Designing a minibinder for a Cladocera HORMA domain protein

The target is a HORMA domain-containing protein from Cladocera, possibly just one domain of it. Its site combines a beta strand, a neighboring helical surface rich in aromatic side chains, and nearby loops.

Target sequence: MATGSAQETQNFVTLKGSVELIVDFFNYSLNSILYQRGVFPEESFIPTQHYGLTMYMSKNPDIKKYTDEILPHLKQWLTEGKIKKLVLALCDVNSKEPLECWEFRIIPEETPTGEIKQQGTKPLKDIQQEIRNVLRQITACVTFLPLLDCVCSFDLQVHTTNDAGAEGWGDVQPISIQNAQEVQLRSFSTSIQNVHTFVSYKSV

Starting binder, 73 residues: MIELLSASILELSREPERAVARVLVSLFDTSGGPPILRLILRHVTVDPRGRSDEEILEAAARDVVDDVERRRQ

Co-folded model of the target and the binder:
């Protein structure tokens, strides 16, 4: 059926379109964080225009291979309503201490039956504006985040849920940051799924 | 259980008695309930004596998996 369907439809987005928008958002967000927080050298990224913003994407084929391994799983699990959250932890490579943690919580839109909504009511233009606003905040976070004065490791985690709310306790132990400050960024909604973004960091 | 999916060395600093490998490891962690897909960047110090780069990668990947298992406890 339609390729790039969310961006080609006129008045509404389907579940497939919602998933495509969210996966695209995660891909650019992850690359932007890795670039801006100095996890990889700046020269290993190339500037790209996305939503009218300059976003840096890795050109390292090894990194791309591994991120490409994740995307099909994200698409499948988002479509099935099985994604709980995506977590990116940045740690001091020597002490292994977590210093900064990005969290993207995905909450399906409420329905009377509890089933995943198959079609949204929000215009694509409005969804894209909300996504642009969150991406802008992510690219600007370096202005208030503390300097990471160390070589960093990272741990990117895609958390899933089992069937039914009876399995709400399946979370891995939360990442604990000493003297943490937490900032909630803007949210976006596709009218099918809602994405809430948080960053926590160690106060110095 | 932890299932290793793939591992690669991104950078290797190799000296006669000490190597530091910057490794990227992907794995499934199903040991704590619903699956968690993880992508981990880690620096691992490995003894390079008598080892090829492939053997260094294997040792480094095992170190990452072992660390994940320890943290699950």
């Amino acid at each position: 059926m339609a390729t790039g369907s969310a961006q080609e439809t006129q008045n509404f987005v389907t579940l497939k379109g919602s998933v495509e928008l969210i996966v695209d958002f995660f891909n650019y967000s992850l690359n932007s964080i890795l670039y801006q927080r100095g996890v990889f050298p700046e020269e290993s990224f190339i500037p790209t225009q996305h939503y009218g913003l300059t976003m840096y994407m890795s050109k390292n084929p090894d990194i791309k291979k591994y991120t490409d391994e994740i995307l099909p799983h994200l698409k499948q699990w988002l479509t099935e309503g099985k994604i709980k959250k995506l977590v990116l932890a940045l740690c001091d490579v020597n002490s292994k201490e977590p210093l900064e943690c990005w969290e993207f919580r995905i909450i399906p839109e409420e329905t009377p039956t509890g089933e995943i909504k198959q079609q949204g009511t929000k215009p694509l233009k409005d969804i894209q504006q909300e996504i642009r606003n969150v991406l802008r905040q992510i690219t600007a976070c370096v202005t208030f985040l503390p300097l990471l004065d160390c070589v960093c490791s990272f741990d990117l985690q895609v958390h899933t849920t089992n069937d039914a709310g009876a399995e709400g306790w399946g979370d891995v132990q939360p990442i604990s940051i000493q003297n943490a400050q937490e900032v909630q960024l803007r949210s976006f909604s596709t009218s099918i799924q809602n994405v809430h973004t948080f960053v926590s960091y160690k106060s110095v | 259980m932890i299932e290793l999916l793939s591992a690669s060395i991104l950078e290797l600093s190799r000296e006669p008695e000490r190597a530091v490998a910057r490794v990227l490891v992907s794995l499934f962690d199903t040991s704590g309930g619903p699956p968690i897909l993880r992508l981990i960047l880690r620096h691992v110090t490995v003894d390079p004596r008598g080892r090829s780069d492939e053997e260094i990668l294997e040792a480094a990947a095992r170190d990452v998996v072992d660390d994940v298992e320890r943290r699950r406890q």

All structures and binding effects described here are computed predictions, not laboratory measurements. Each variant is made from the baseline, the best design so far, and compared with it.

Q: What does Ser6Gly do in the binder's first strand?

A: Predicted affinity increases, and Gly6 enters the baseline. Ser6 hydrogen-bonds to target Tyr66 and Glu69, whereas glycine only grazes Tyr66. Binder Ser8 and Leu24 gain contacts with target Asp62 and Ile63, so removing the side chain may let the sheet settle against the helix.

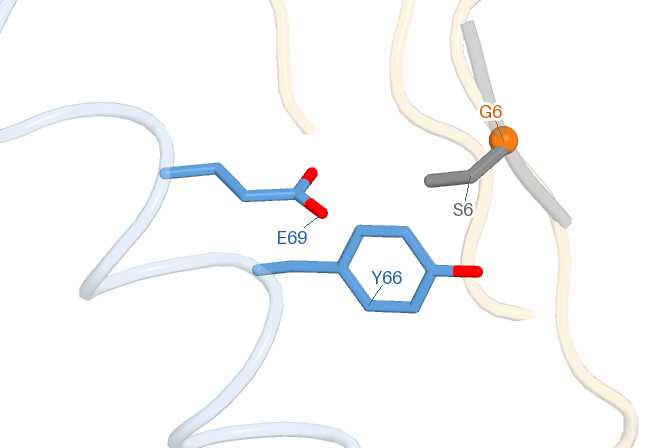
Ser6Gly beside target Tyr66 and Glu69, with the old side chain gray, the new residue orange and target residues blue. These views use one predicted model apiece and draw its polar contacts as dashes; the discussion ignores those that don't recur across predictions.

Q: How do Pro35Gly in a loop and Leu41Ile and His43Gln in the third strand fare?

A: Predicted affinity decreases sharply. In the baseline, binder Pro35 and Leu41 pair with the backbone of target Thr160 and Phe154, and binder His43 touches target Val93. The variant cannot be placed reliably, leaving the cause unresolved.

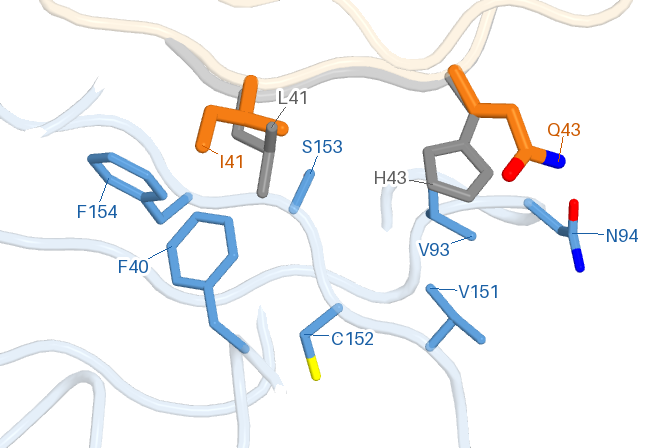
Leu41Ile and His43Gln near target Phe40, Val93 and Phe154.

Q: What about Phe28Ile in the second strand, with Pro35Ala and Ile36Phe?

A: The combination is expected to hurt. Ile28 keeps a contact with target Trp77. Ala35 gains one but loses backbone pairing with target Thr160, while Phe36 leaves target Gln157 and His159 for Gly170 and Val172. This end of the third strand may be loosening.

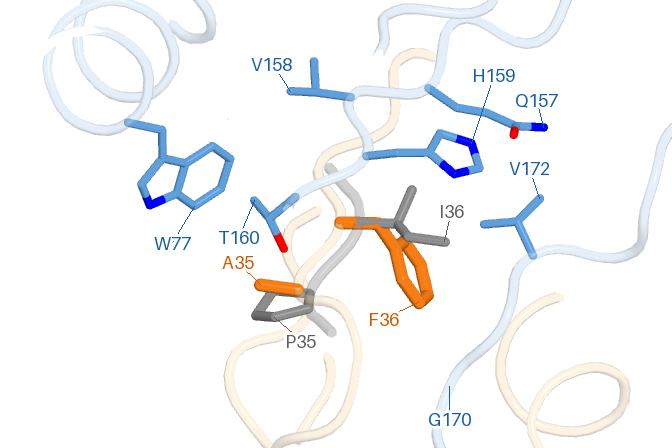
Ile36Phe and Pro35Ala near target Trp77, His159, Thr160 and Val172.

Q: What follows from the loop replacement Gly33Asn?

A: Predicted affinity decreases. Gly33 has no lasting target contact, and asparagine merely brushes target Asn162 and Trp169. The contacts explain little, though the loop may need glycine's flexibility.

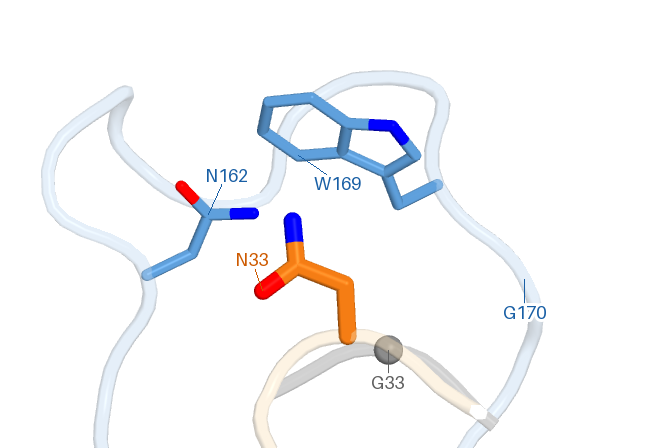
Gly33Asn near target Asn162, Trp169 and Gly170.

Q: How does Leu41Ser compare with the baseline?

A: It is expected to hurt. Serine keeps backbone pairing and contact with target Phe154 but no longer reaches target Phe40. The likely cost is packing lost without any new bond in return.

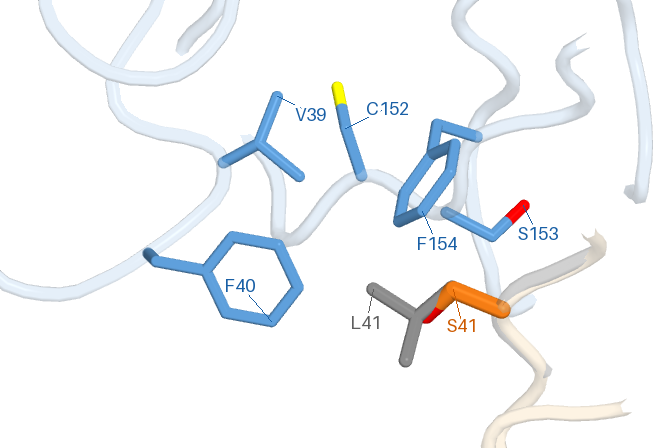
Leu41Ser near target Phe40, Ser153 and Phe154.

Q: What happens with Ile9Leu, Ser26Lys and Leu41Pro, one in each strand?

A: Predicted affinity decreases greatly, and no dependable binding geometry emerges. The original residues meet target Asp62 (faintly), Tyr66 and Phe154, respectively. Proline lacks the amide hydrogen used in strand pairing, making it a plausible but unisolated cause.

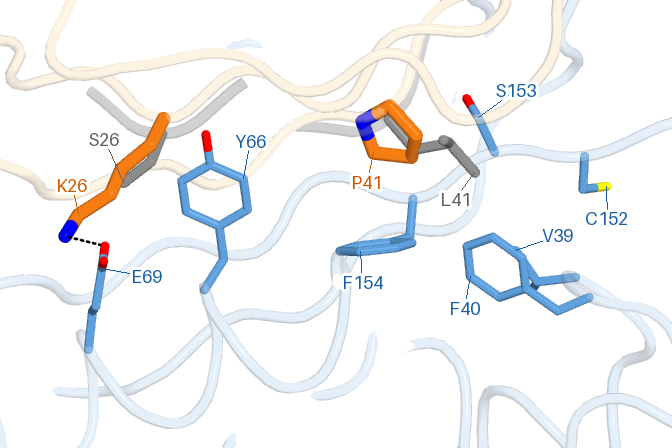
Leu41Pro and Ser26Lys near target Phe40, Tyr66, Glu69 and Phe154.

Q: What is the effect of Ile36Ala at the start of the third strand?

A: A decrease in predicted affinity follows. Isoleucine rests against target Gln157 and His159, while alanine scarcely reaches Val158 and His159. A methyl group seems too small to cover this surface.

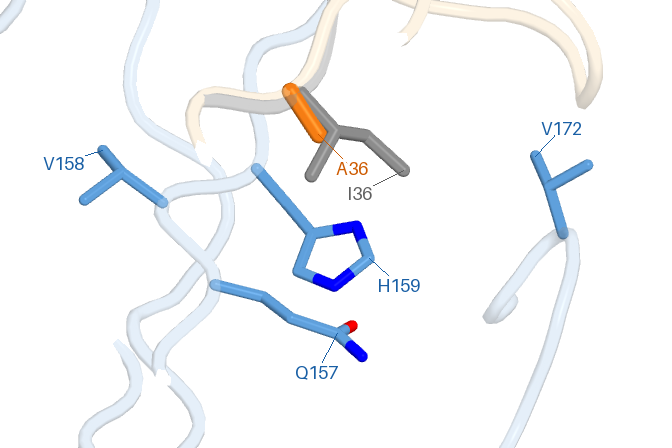
Ile36Ala near target Gln157, Val158 and His159.

Q: How do Asp29Asn, Ile36Thr and Leu41Met perform together?

A: They are expected to hurt. Binder position 29 makes no stable target contact either way. Thr36 keeps target His159 but loses Gln157, and Met41 retains leucine's partners while adding target Ser153. Reduced packing at position 36 would echo Ile36Ala, though the other replacements may contribute.

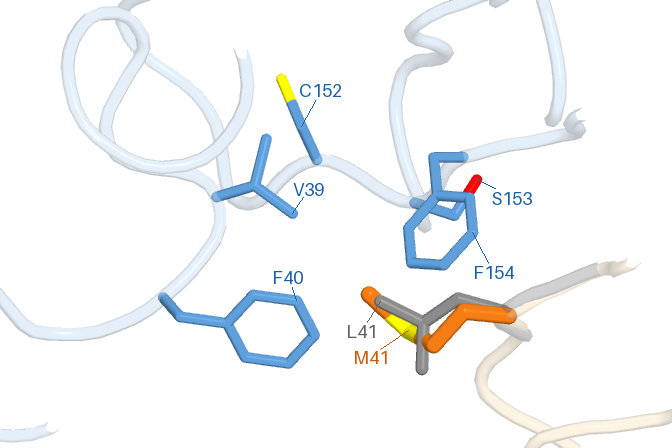
Leu41Met near target Phe40, Ser153 and Phe154.

Q: What comes of Pro34Ser in the loop, with Leu39Tyr and Ile40Asn in the third strand?

A: Predicted affinity decreases steeply. Ser34 gains hydrogen bonds to target Thr160 and Asn162, and Asn40 to target Asp155. However, Tyr39 loses leucine's contact with target Phe154, and binder Pro35 loses backbone pairing with target Thr160. The added polar bonds apparently cannot offset a disturbed fit.

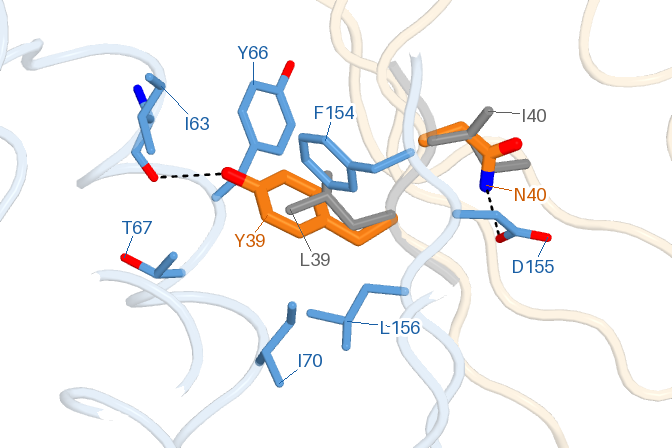
Leu39Tyr and Ile40Asn near target Tyr66, Ile70, Phe154 and Asp155.

Q: What does Pro35Thr do on its own?

A: It is expected to help, and Thr35 joins Gly6 in the baseline. Threonine preserves proline's backbone bonds to target Thr160 and adds packing against target Trp77, while binder Phe28 reaches target His73. Ala35 also touches Trp77 but loses the pairing, so having both may matter.

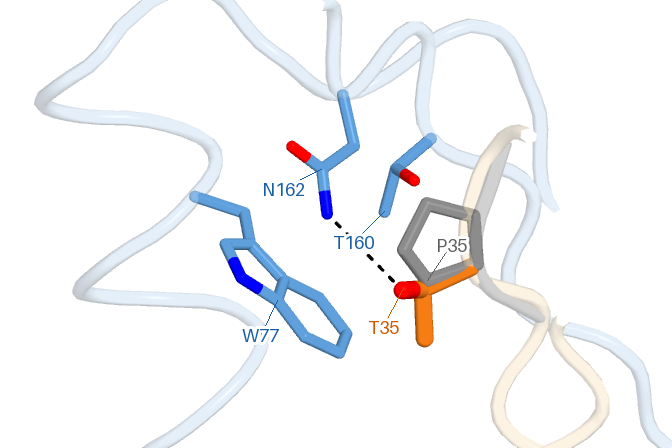
Pro35Thr near target Trp77, Thr160 and Asn162.

Q: How does Leu41Ile fare alone?

A: Predicted affinity decreases sharply. Isoleucine keeps leucine's contacts with target Phe40 and Phe154, although binder Leu24 loses touch with the latter. Branching next to the backbone may shift the sheet, but the contacts hardly explain so large a loss.

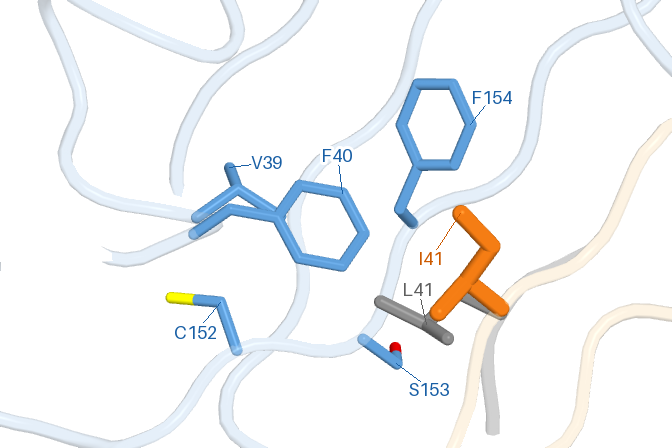
Leu41Ile near target Val39, Phe40 and Phe154.

Q: What results from Leu10Phe, Leu39Ala and Arg72Tyr?

A: This set is expected to hurt. Phe10 adds contact with target Ile63, and Tyr72, near the binder's end, loses target Val172. Ala39 keeps its backbone pairing but gives up packing against target Tyr66, Ile70, Phe154 and Leu156. That emptied hydrophobic pocket is a likely, unproven cause.

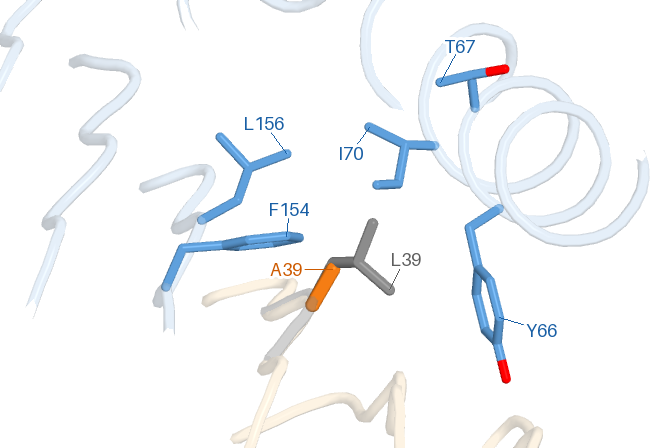
Leu39Ala near target Tyr66, Ile70, Phe154 and Leu156.

Q: What about Leu10Glu in the first strand?

A: It is expected to hurt badly, and the binder's placement becomes uncertain. Leu10 lies against target Phe40 and Asp62. Glutamate would put a negative charge beside an aromatic ring and another acid, probably trading packing for repulsion.

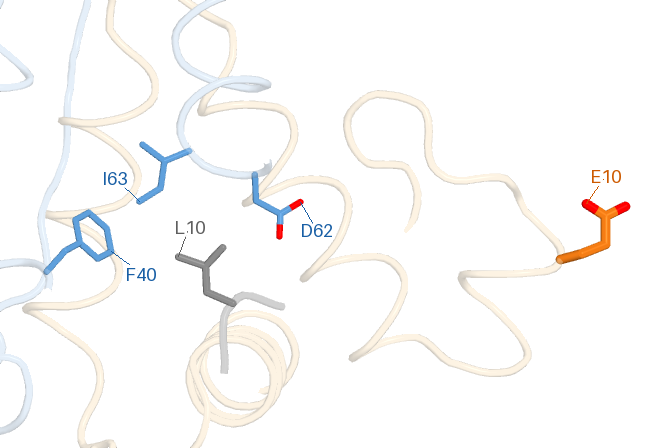
Leu10Glu laid onto the baseline's pose, near target Phe40, Asp62 and Ile63.

Q: How do Ala7Asn, Phe28Lys and Ile36Phe act together?

A: The result is a large decrease in predicted affinity. Asn7 keeps the backbone hydrogen bond to target Tyr66, but Lys28 loses target His73 and Trp77, and Phe36 retains only target His159. Binder Leu37 also leaves target Ile70, suggesting a broad loss of packing.

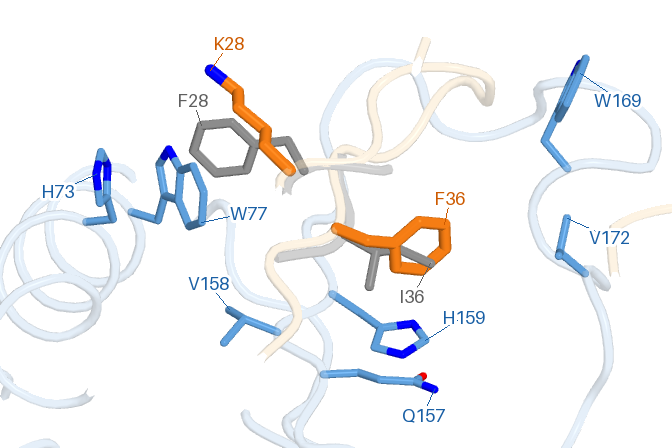
Ile36Phe and Phe28Lys near target His73, Trp77, Gln157 and His159.

Q: What happens with Leu5Arg, Leu41Asp and Val65Ile?

A: Predicted affinity increases, and all three enter the baseline. Arg5, in the first strand, gains only a glancing contact with target His73, and position 65 in the binder's helix stays off the interface. Asp41 gives up target Phe40 but keeps its pairing with Phe154, adding a backbone hydrogen bond to target Ser153 and a side-chain bond to the Phe154 backbone. These may supply the compensation that serine lacks, although no variant isolates Asp41.

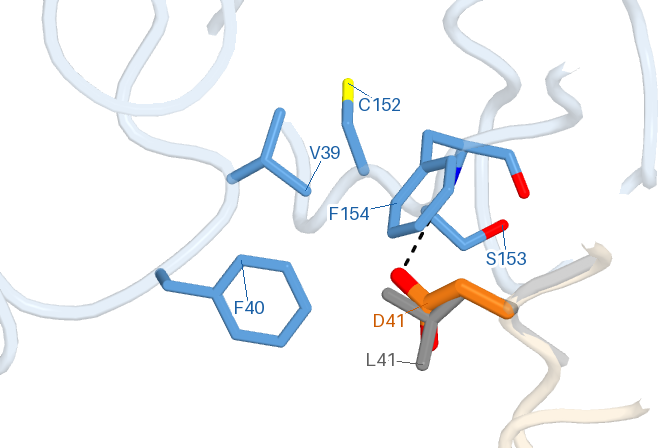
Leu41Asp near target Phe40, Ser153 and Phe154.

The best design carries Leu5Arg, Ser6Gly, Pro35Thr, Leu41Asp and Val65Ile. Its predicted affinity is far higher than the starting binder's, and its interface is modelled with confidence.

Final sequence: MIELRGASILELSREPERAVARVLVSLFDTSGGPTILRLIDRHVTVDPRGRSDEEILEAAARDVIDDVERRRQ

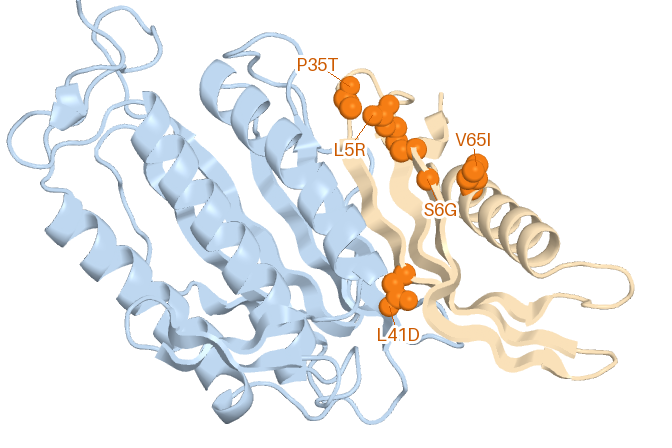
The final complex, with the target pale blue, the binder pale orange and side chains that differ from the start as orange spheres.

The predictions favor a binder whose positions 35, 37, 39 and 41 pair with the backbone of target Thr160, Val158, Leu156 and Phe154. Around that strand, they favor nonpolar side chains: binder Leu10 on target Phe40, binder Leu24, Phe28, Leu37 and Leu39 against the helical surface, and binder Ile36 on target His159. Binder Arg38, never varied, adds a salt bridge to target Asp155.

Glycine suits binder positions 6 and 33, and threonine suits 35. Position 41 appears to accept leucine for packing or aspartate for hydrogen bonding, but not serine or isoleucine. The predictions also argue against an acid at 10 or alanine at 36 and, from combined replacements only, against lysine at 28, phenylalanine at 36, alanine or tyrosine at 39, and proline at 41.